# Fitting a nanobody to a dehydratase, swap by swap

The surface this nanobody covers is a mostly helical patch on a putative pterin-4-alpha-carbinolamine dehydratase. It mixes hydrophobic, small polar and charged residues, and extends to the ends of the target's chain.

Target sequence: MKLSEENCRPIEKGERPLSGSEVQELSREVPGWAQRNAAIEREFSFKDFSEAMEFVNTVAGLAASEDHHPDISIMYNKVGLRLETHKIGGLSRNDFILAAKIDEMKAH

Starting nanobody: QLQLVESGGGLVQAGGSLRLSCTASGFPAAMGWFRQGPGKEREFVASILWATGTTYYADSVKGRFTISRDNAKNTLYLQMNSLKSEDTAVYYCAASRRLLLGPDDPPDYWGKGTRVTVSS

Here is the predicted structure of the unmutated complex.
Amino acid sequence: MKLSEENCRPIEKGERPLSGSEVQELSREVPGWAQRNAAIEREFSFKDFSEAMEFVNTVAGLAASEDHHPDISIMYNKVGLRLETHKIGGLSRNDFILAAKIDEMKAH
Amino acid sequence: QLQLVESGGGLVQAGGSLRLSCTASGFPAAMGWFRQGPGKEREFVASILWATGTTYYADSVKGRFTISRDNAKNTLYLQMNSLKSEDTAVYYCAASRRLLLGPDDPPDYWGKGTRVTVSS
Repeated sequence: MKLSEENCRPIEKGERPLSGSEVQELSREVPGWAQRNAAIEREFSFKDFSEAMEFVNTVAGLAASEDHHPDISIMYNKVGLRLETHKIGGLSRNDFILAAKIDEMKAH
Repeated sequence: QLQLVESGGGLVQAGGSLRLSCTASGFPAAMGWFRQGPGKEREFVASILWATGTTYYADSVKGRFTISRDNAKNTLYLQMNSLKSEDTAVYYCAASRRLLLGPDDPPDYWGKGTRVTVSS
């Protein structure tokens, strides 16, 4: 099953962050996302502000439906997204699931 | 996997109305309706960007059909008014993972279809 077809799950108490090798494996599914500290990040560019905001609102709806949320930064036609799992102090599979779903959205 | 379940098709007299429904099992970026009439190719009817509600219509249905959604129920609707015999078709719910669904932009997911017959 594709990563983008999975759903985020609640993170359980005491769960460890993904290991470096696990992060490396999952990053192959989302090659546009760069690891920065305990997070993954990607910047998306759009034709104009209107298209950027369509994307931002769709990401917000997806995040709400999956109960897993990125940090979102908006500079006119550019949108920066940062994903991490604060509860475990690192990356979880949820971060990569959401990143994969988001990557599929940008196609316009 | 995003699953689509349509309902609301049936037989209706010309000039009448029907409302189609489609429930989605996940979060689409866009949803829409396509139709295939007897002996014709499947054609675009209408689409909606899921988060914002921005809509698009084929020229043949503008002013008569209204696409809408209820995000809380994750359900897509097509209100069809002033129906004509040429609206007779199997109507397919469609969904896309991309913020793009229209006549030249095929969906990622199809429903099984619901038949609409408009009698004169």

Every structure here is modelled, and every effect on binding is predicted from those models rather than measured. Each design makes one swap in the incumbent, the best binder so far. Numbering runs sequentially along each chain, not by an antibody scheme.

## 1. F27V

Problem: The binder's Phe27 rests against target residues Thr58, Gly61, Leu62 and Ser65. Does F27V improve predicted recognition of the target?

Solution: No, predicted recognition worsens sharply, and the variant cannot be placed reliably. Valine is probably too short to cover this stretch of helix.

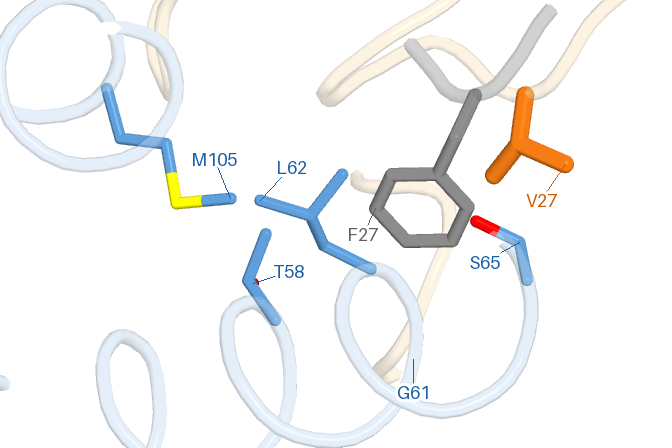
F27V, with the old side chain gray, the new one orange, and target residues Thr58, Gly61, Leu62, Ser65 and Met105 blue. These views use one predicted model apiece and draw its polar contacts as dashes; the discussion ignores those that don't recur across predictions.

## 2. R97Y

Problem: The binder's Arg97 forms a salt bridge with target Glu104, while sitting near the like charge of target Lys2. Is R97Y bad news for predicted binding?

Solution: Yes, very bad news. No convincing complex emerges. Losing the salt bridge may cost more than relieving the repulsion gains.

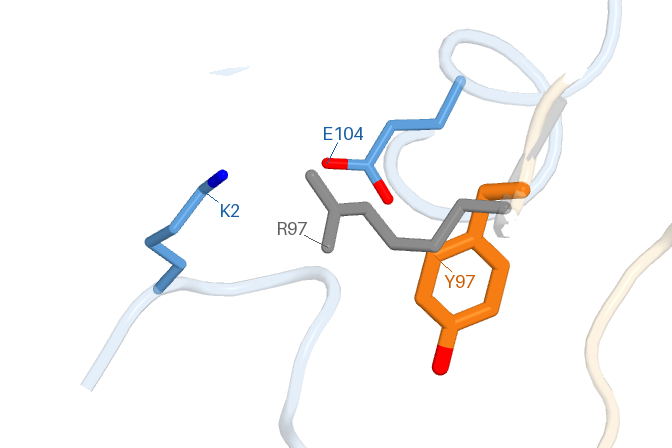
R97Y laid onto the earlier design's pose, beside target Lys2 and Glu104.

## 3. L99H

Problem: The binder's Leu99 touches target Phe55 and Thr58, and its backbone hydrogen-bonds to that of target Met105. Is the L99H variant predicted to bind more tightly than the incumbent?

Solution: No, far less tightly, and its placement is uncertain. A polar ring likely suits this partly hydrophobic spot poorly.

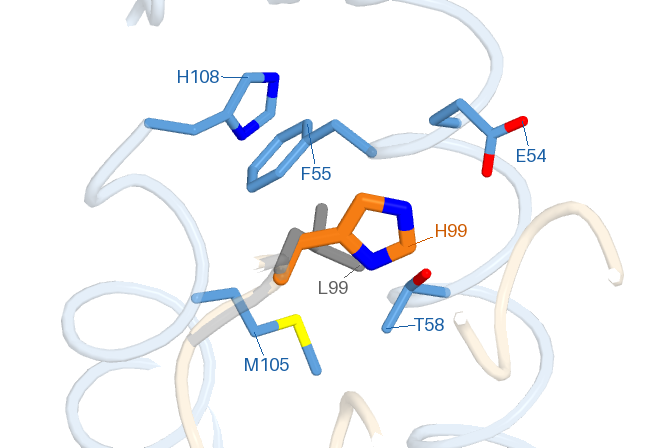
L99H laid onto the earlier design's pose, near target Phe55, Thr58 and Met105.

## 4. L100R

Problem: The binder's Leu100 has no consistent contact with the target. Does L100R improve predicted recognition?

Solution: Yes, predicted recognition improves, and this design becomes the incumbent. Arg100 finds no lasting partner here either, so the contacts do not explain the gain.

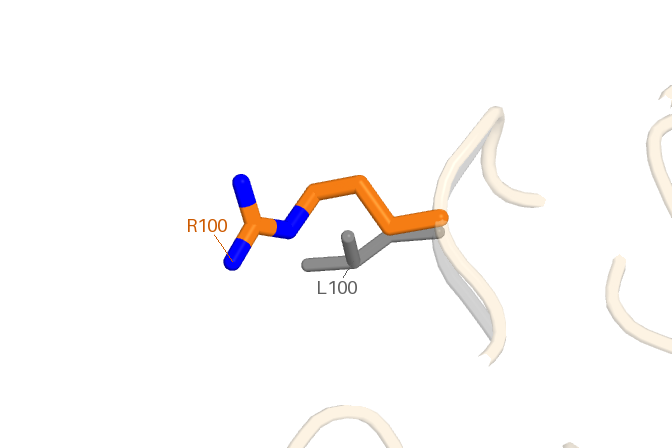
L100R, with no target residue close enough to draw.

## 5. F27V with Arg100 in place

Problem: In the new incumbent, Phe27 still meets target Thr58, Gly61, Leu62 and Ser65. Is F27V bad news for predicted binding in this setting?

Solution: Yes, the predicted loss is again large, with no dependable binding position. Arg100 apparently cannot make up for the missing ring.

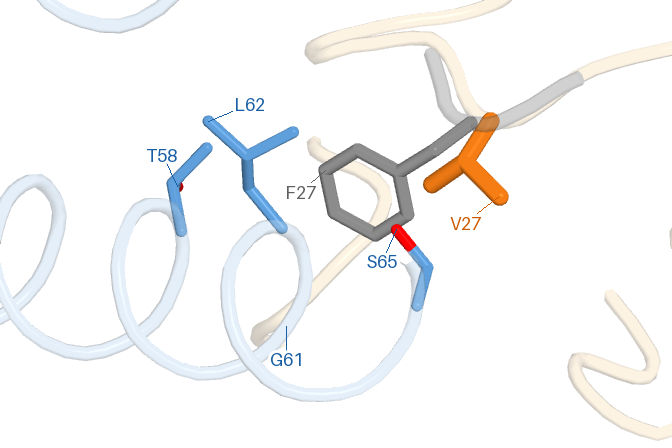
F27V beside target Thr58, Gly61, Leu62 and Ser65.

## 6. L49R

Problem: The binder's Leu49 leans against target Glu54. Is the L49R variant expected to bind more tightly than the incumbent?

Solution: No, about as tightly, so Leu49 stays. Arg49 forms salt bridges with target Glu51 and Glu54, but the cost of pulling water away from those charges may cancel the benefit.

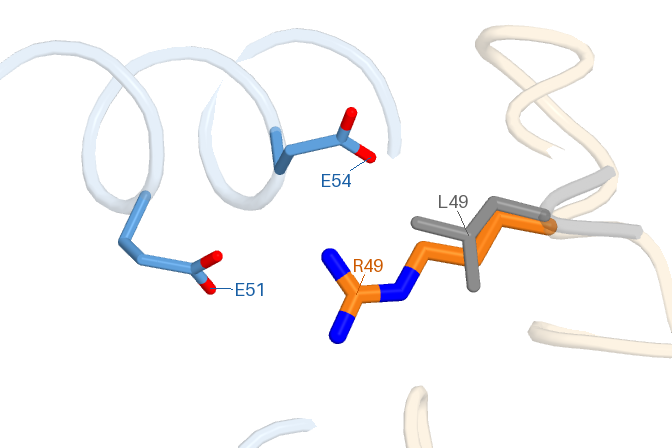
L49R beside target Glu51 and Glu54.

## 7. P28A

Problem: The binder's Pro28, next to Phe27, makes no stable contact with the target. Does P28A improve modelled recognition?

Solution: Yes, modelled recognition improves, and the swap is kept. Ala28 has no regular partner either, but Phe27 now reaches target Met105, while target Ser65 drops from its contacts. Removing the rigid proline may let the loop reseat the ring.

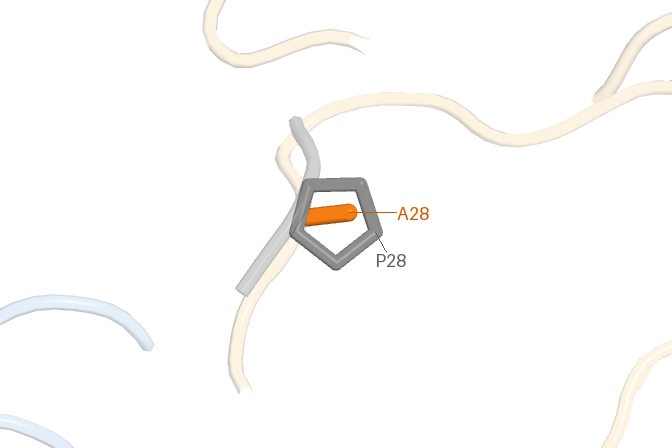
P28A, with no target residue near enough to show.

## 8. F27L

Problem: The binder's Phe27 now lies against target Thr58, Gly61, Leu62 and Met105. Is F27L bad news for predicted binding?

Solution: Yes, very bad news, and the modelled complex is unreliable. Leucine is hydrophobic too, which suggests that the ring's size and flatness matter.

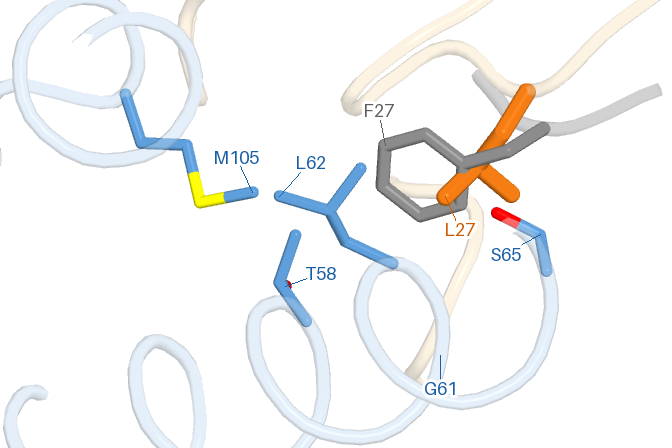
L27 replaces the original residue in F27L, beside target Thr58, Gly61, Leu62, Ser65 and Met105.

## 9. L99W

Problem: The binder's Leu99 sits against target Phe55 and Thr58, with its backbone bonded to target Met105. Is the L99W variant predicted to bind more tightly than the incumbent?

Solution: No, far less tightly. It has no trustworthy docked arrangement, perhaps because tryptophan is too bulky for the space leucine fills.

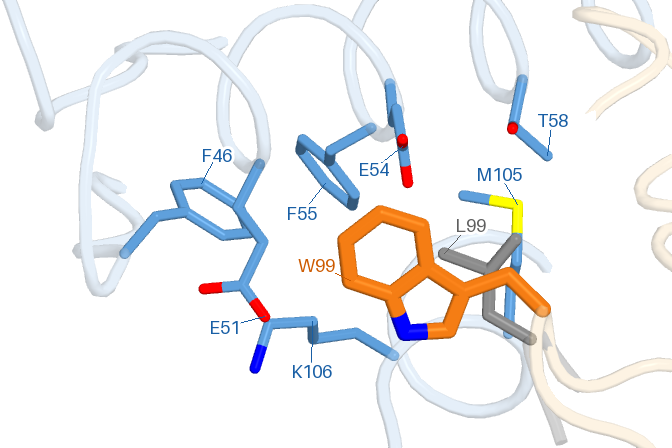
L99W among target residues including Phe46, Phe55, Thr58 and Met105.

## 10. A51G

Problem: The binder's Ala51 touches target Asn57 and Thr58. Does A51G improve predicted recognition?

Solution: Yes, predicted recognition improves, and the swap joins the incumbent. The Gly51 backbone hydrogen-bonds to target Glu54 and Thr58. The binder's Trp50 gains contact with target Asn57 and Gly61, and its Phe27 regains target Ser65. Dropping the methyl group plausibly lets the loop settle closer to the helix.

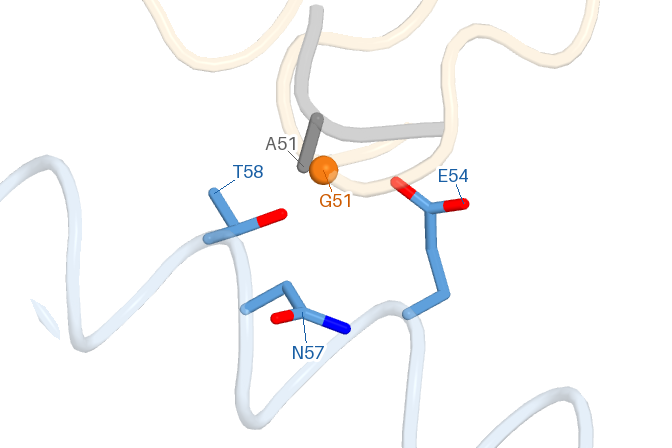
A51G beside target Glu54, Asn57 and Thr58.

## 11. F27I

Problem: The binder's Phe27 now spans target Thr58, Gly61, Leu62, Ser65 and Met105. Is F27I bad news for computed binding?

Solution: Yes, computed binding suffers badly, leaving no clear fit. Isoleucine branches near the backbone, as valine does, and probably cannot mimic a broad aromatic face.

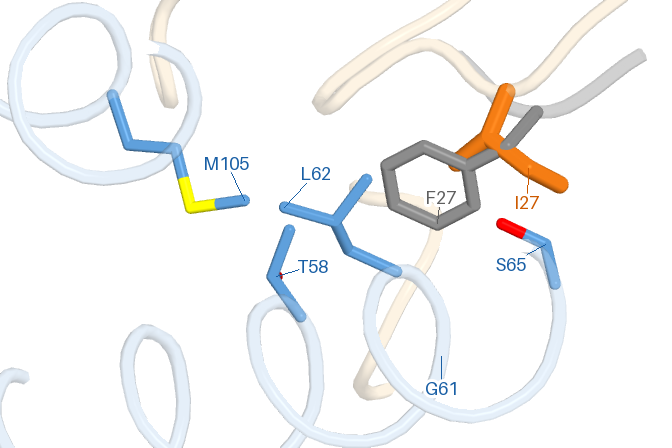
F27I beside target Thr58, Gly61, Leu62, Ser65 and Met105.

## 12. T52R

Problem: The binder's Thr52 rests on target Glu54 and hydrogen-bonds to it through both backbone and side chain. Is the T52R variant predicted to bind more tightly than the incumbent?

Solution: No, about as tightly, so Thr52 stays. Arg52 keeps the backbone bond and the packing, and also touches target Ser50, but the side-chain bond is gone. Elsewhere, the binder's Arg97 is no longer close to target Lys2. These gains and losses may balance.

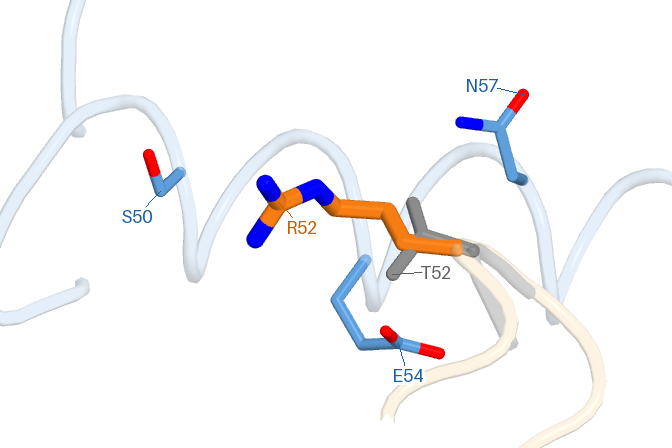
T52R beside target Ser50, Glu54 and Asn57.

## 13. L99G

Problem: The binder's Leu99 now nestles against target Phe55, Thr58 and Met105, retaining its backbone bond to the methionine. Does L99G improve predicted recognition?

Solution: No, predicted recognition worsens greatly. Gly99 keeps the backbone bond but loses the packing, which suggests that leucine's side chain supplies much of this position's value.

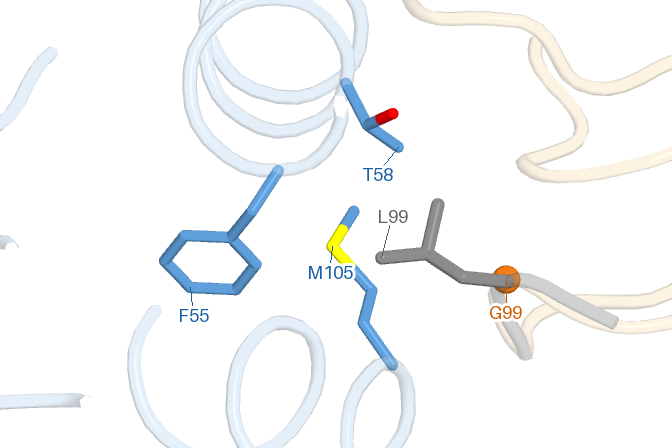
L99G beside target Phe55, Thr58 and Met105.

## 14. F27R

Problem: The binder's Phe27 covers an uncharged target patch of Thr58, Gly61, Leu62, Ser65 and Met105. Is F27R bad news for predicted binding?

Solution: Yes, very bad news, with no credible placement on the target. Arginine removes the ring and brings a charge that this patch probably cannot satisfy.

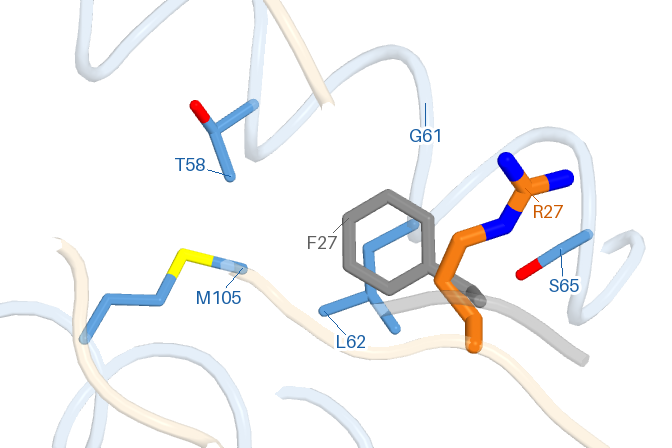
F27R beside target Thr58, Gly61, Leu62, Ser65 and Met105.

## 15. F27Q

Problem: The binder's Phe27 bridges target Met105 and the helix face running from Thr58 to Ser65. Is the F27Q variant expected to bind more tightly than the incumbent?

Solution: No, far less tightly, and how it would dock is unclear. Neutral, polar glutamine joins the charged and aliphatic replacements in faring poorly, pointing to the lost ring as the shared cause.

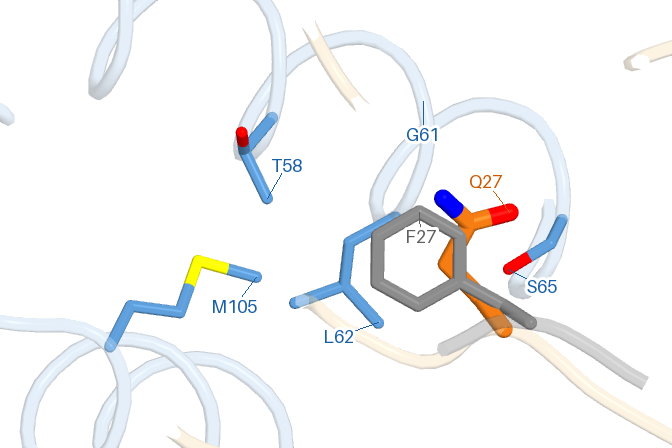
F27Q beside target Thr58, Gly61, Leu62, Ser65 and Met105.

## 16. T54Y

Problem: The binder's Thr54 only grazes target Glu54. Does T54Y improve modelled recognition?

Solution: No, modelled recognition worsens, so Thr54 stays. Tyr54 merely brushes target Ser50 and Glu54, and such light contacts do not explain the decline.

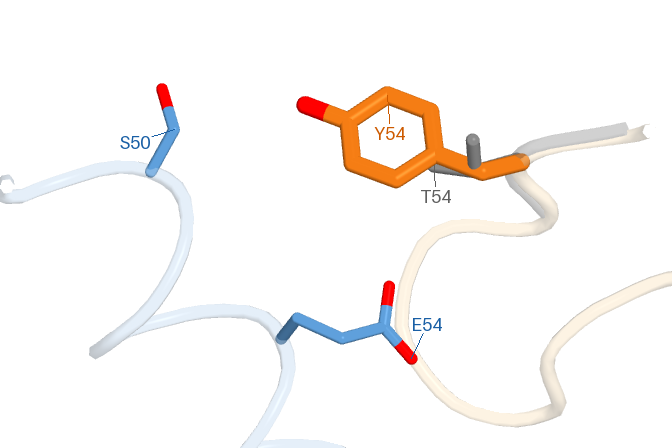
T54Y beside target Ser50 and Glu54.

## What this target wants from a binder

The best design carries L100R, P28A and A51G. It is predicted to bind far better than the starting nanobody, and its interface is modelled with confidence.

Final nanobody: QLQLVESGGGLVQAGGSLRLSCTASGFAAAMGWFRQGPGKEREFVASILWGTGTTYYADSVKGRFTISRDNAKNTLYLQMNSLKSEDTAVYYCAASRRLRLGPDDPPDYWGKGTRVTVSS

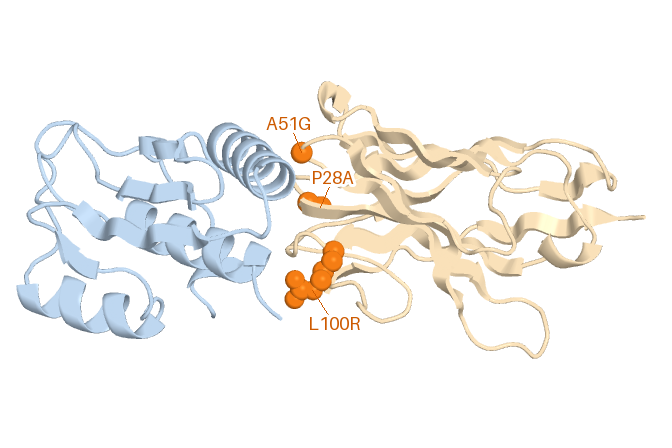
The whole final complex, with the target pale blue, the binder pale orange, and side chains that differ from the start as orange spheres.

The predictions favor two hydrophobic anchors on the binder. Phe27 lays an aromatic ring across target Thr58, Gly61, Leu62, Ser65 and Met105. Leu99 fits a medium-sized aliphatic side chain against target Phe55, Thr58 and Met105, while pairing backbones with the methionine. They also favor keeping the binder's Arg97 for its salt bridge to target Glu104, though tyrosine is the only alternative tried.

Around these anchors, the predictions favor alanine over proline at binder position 28, and glycine at 51, whose backbone joins Thr52 in hydrogen-bonding to target Glu54. Arginine is preferred to leucine at binder position 100. In the final model it bonds to the backbone of target Ala107 and touches target His108, although neither contact is established when the swap first appears.

Extra arginines at binder positions 49 or 52 bring no predicted gain. The changes to avoid, by these predictions, are tyrosine at binder positions 54 or 97, a tiny, polar or oversized residue at 99, and loss of the ring at 27.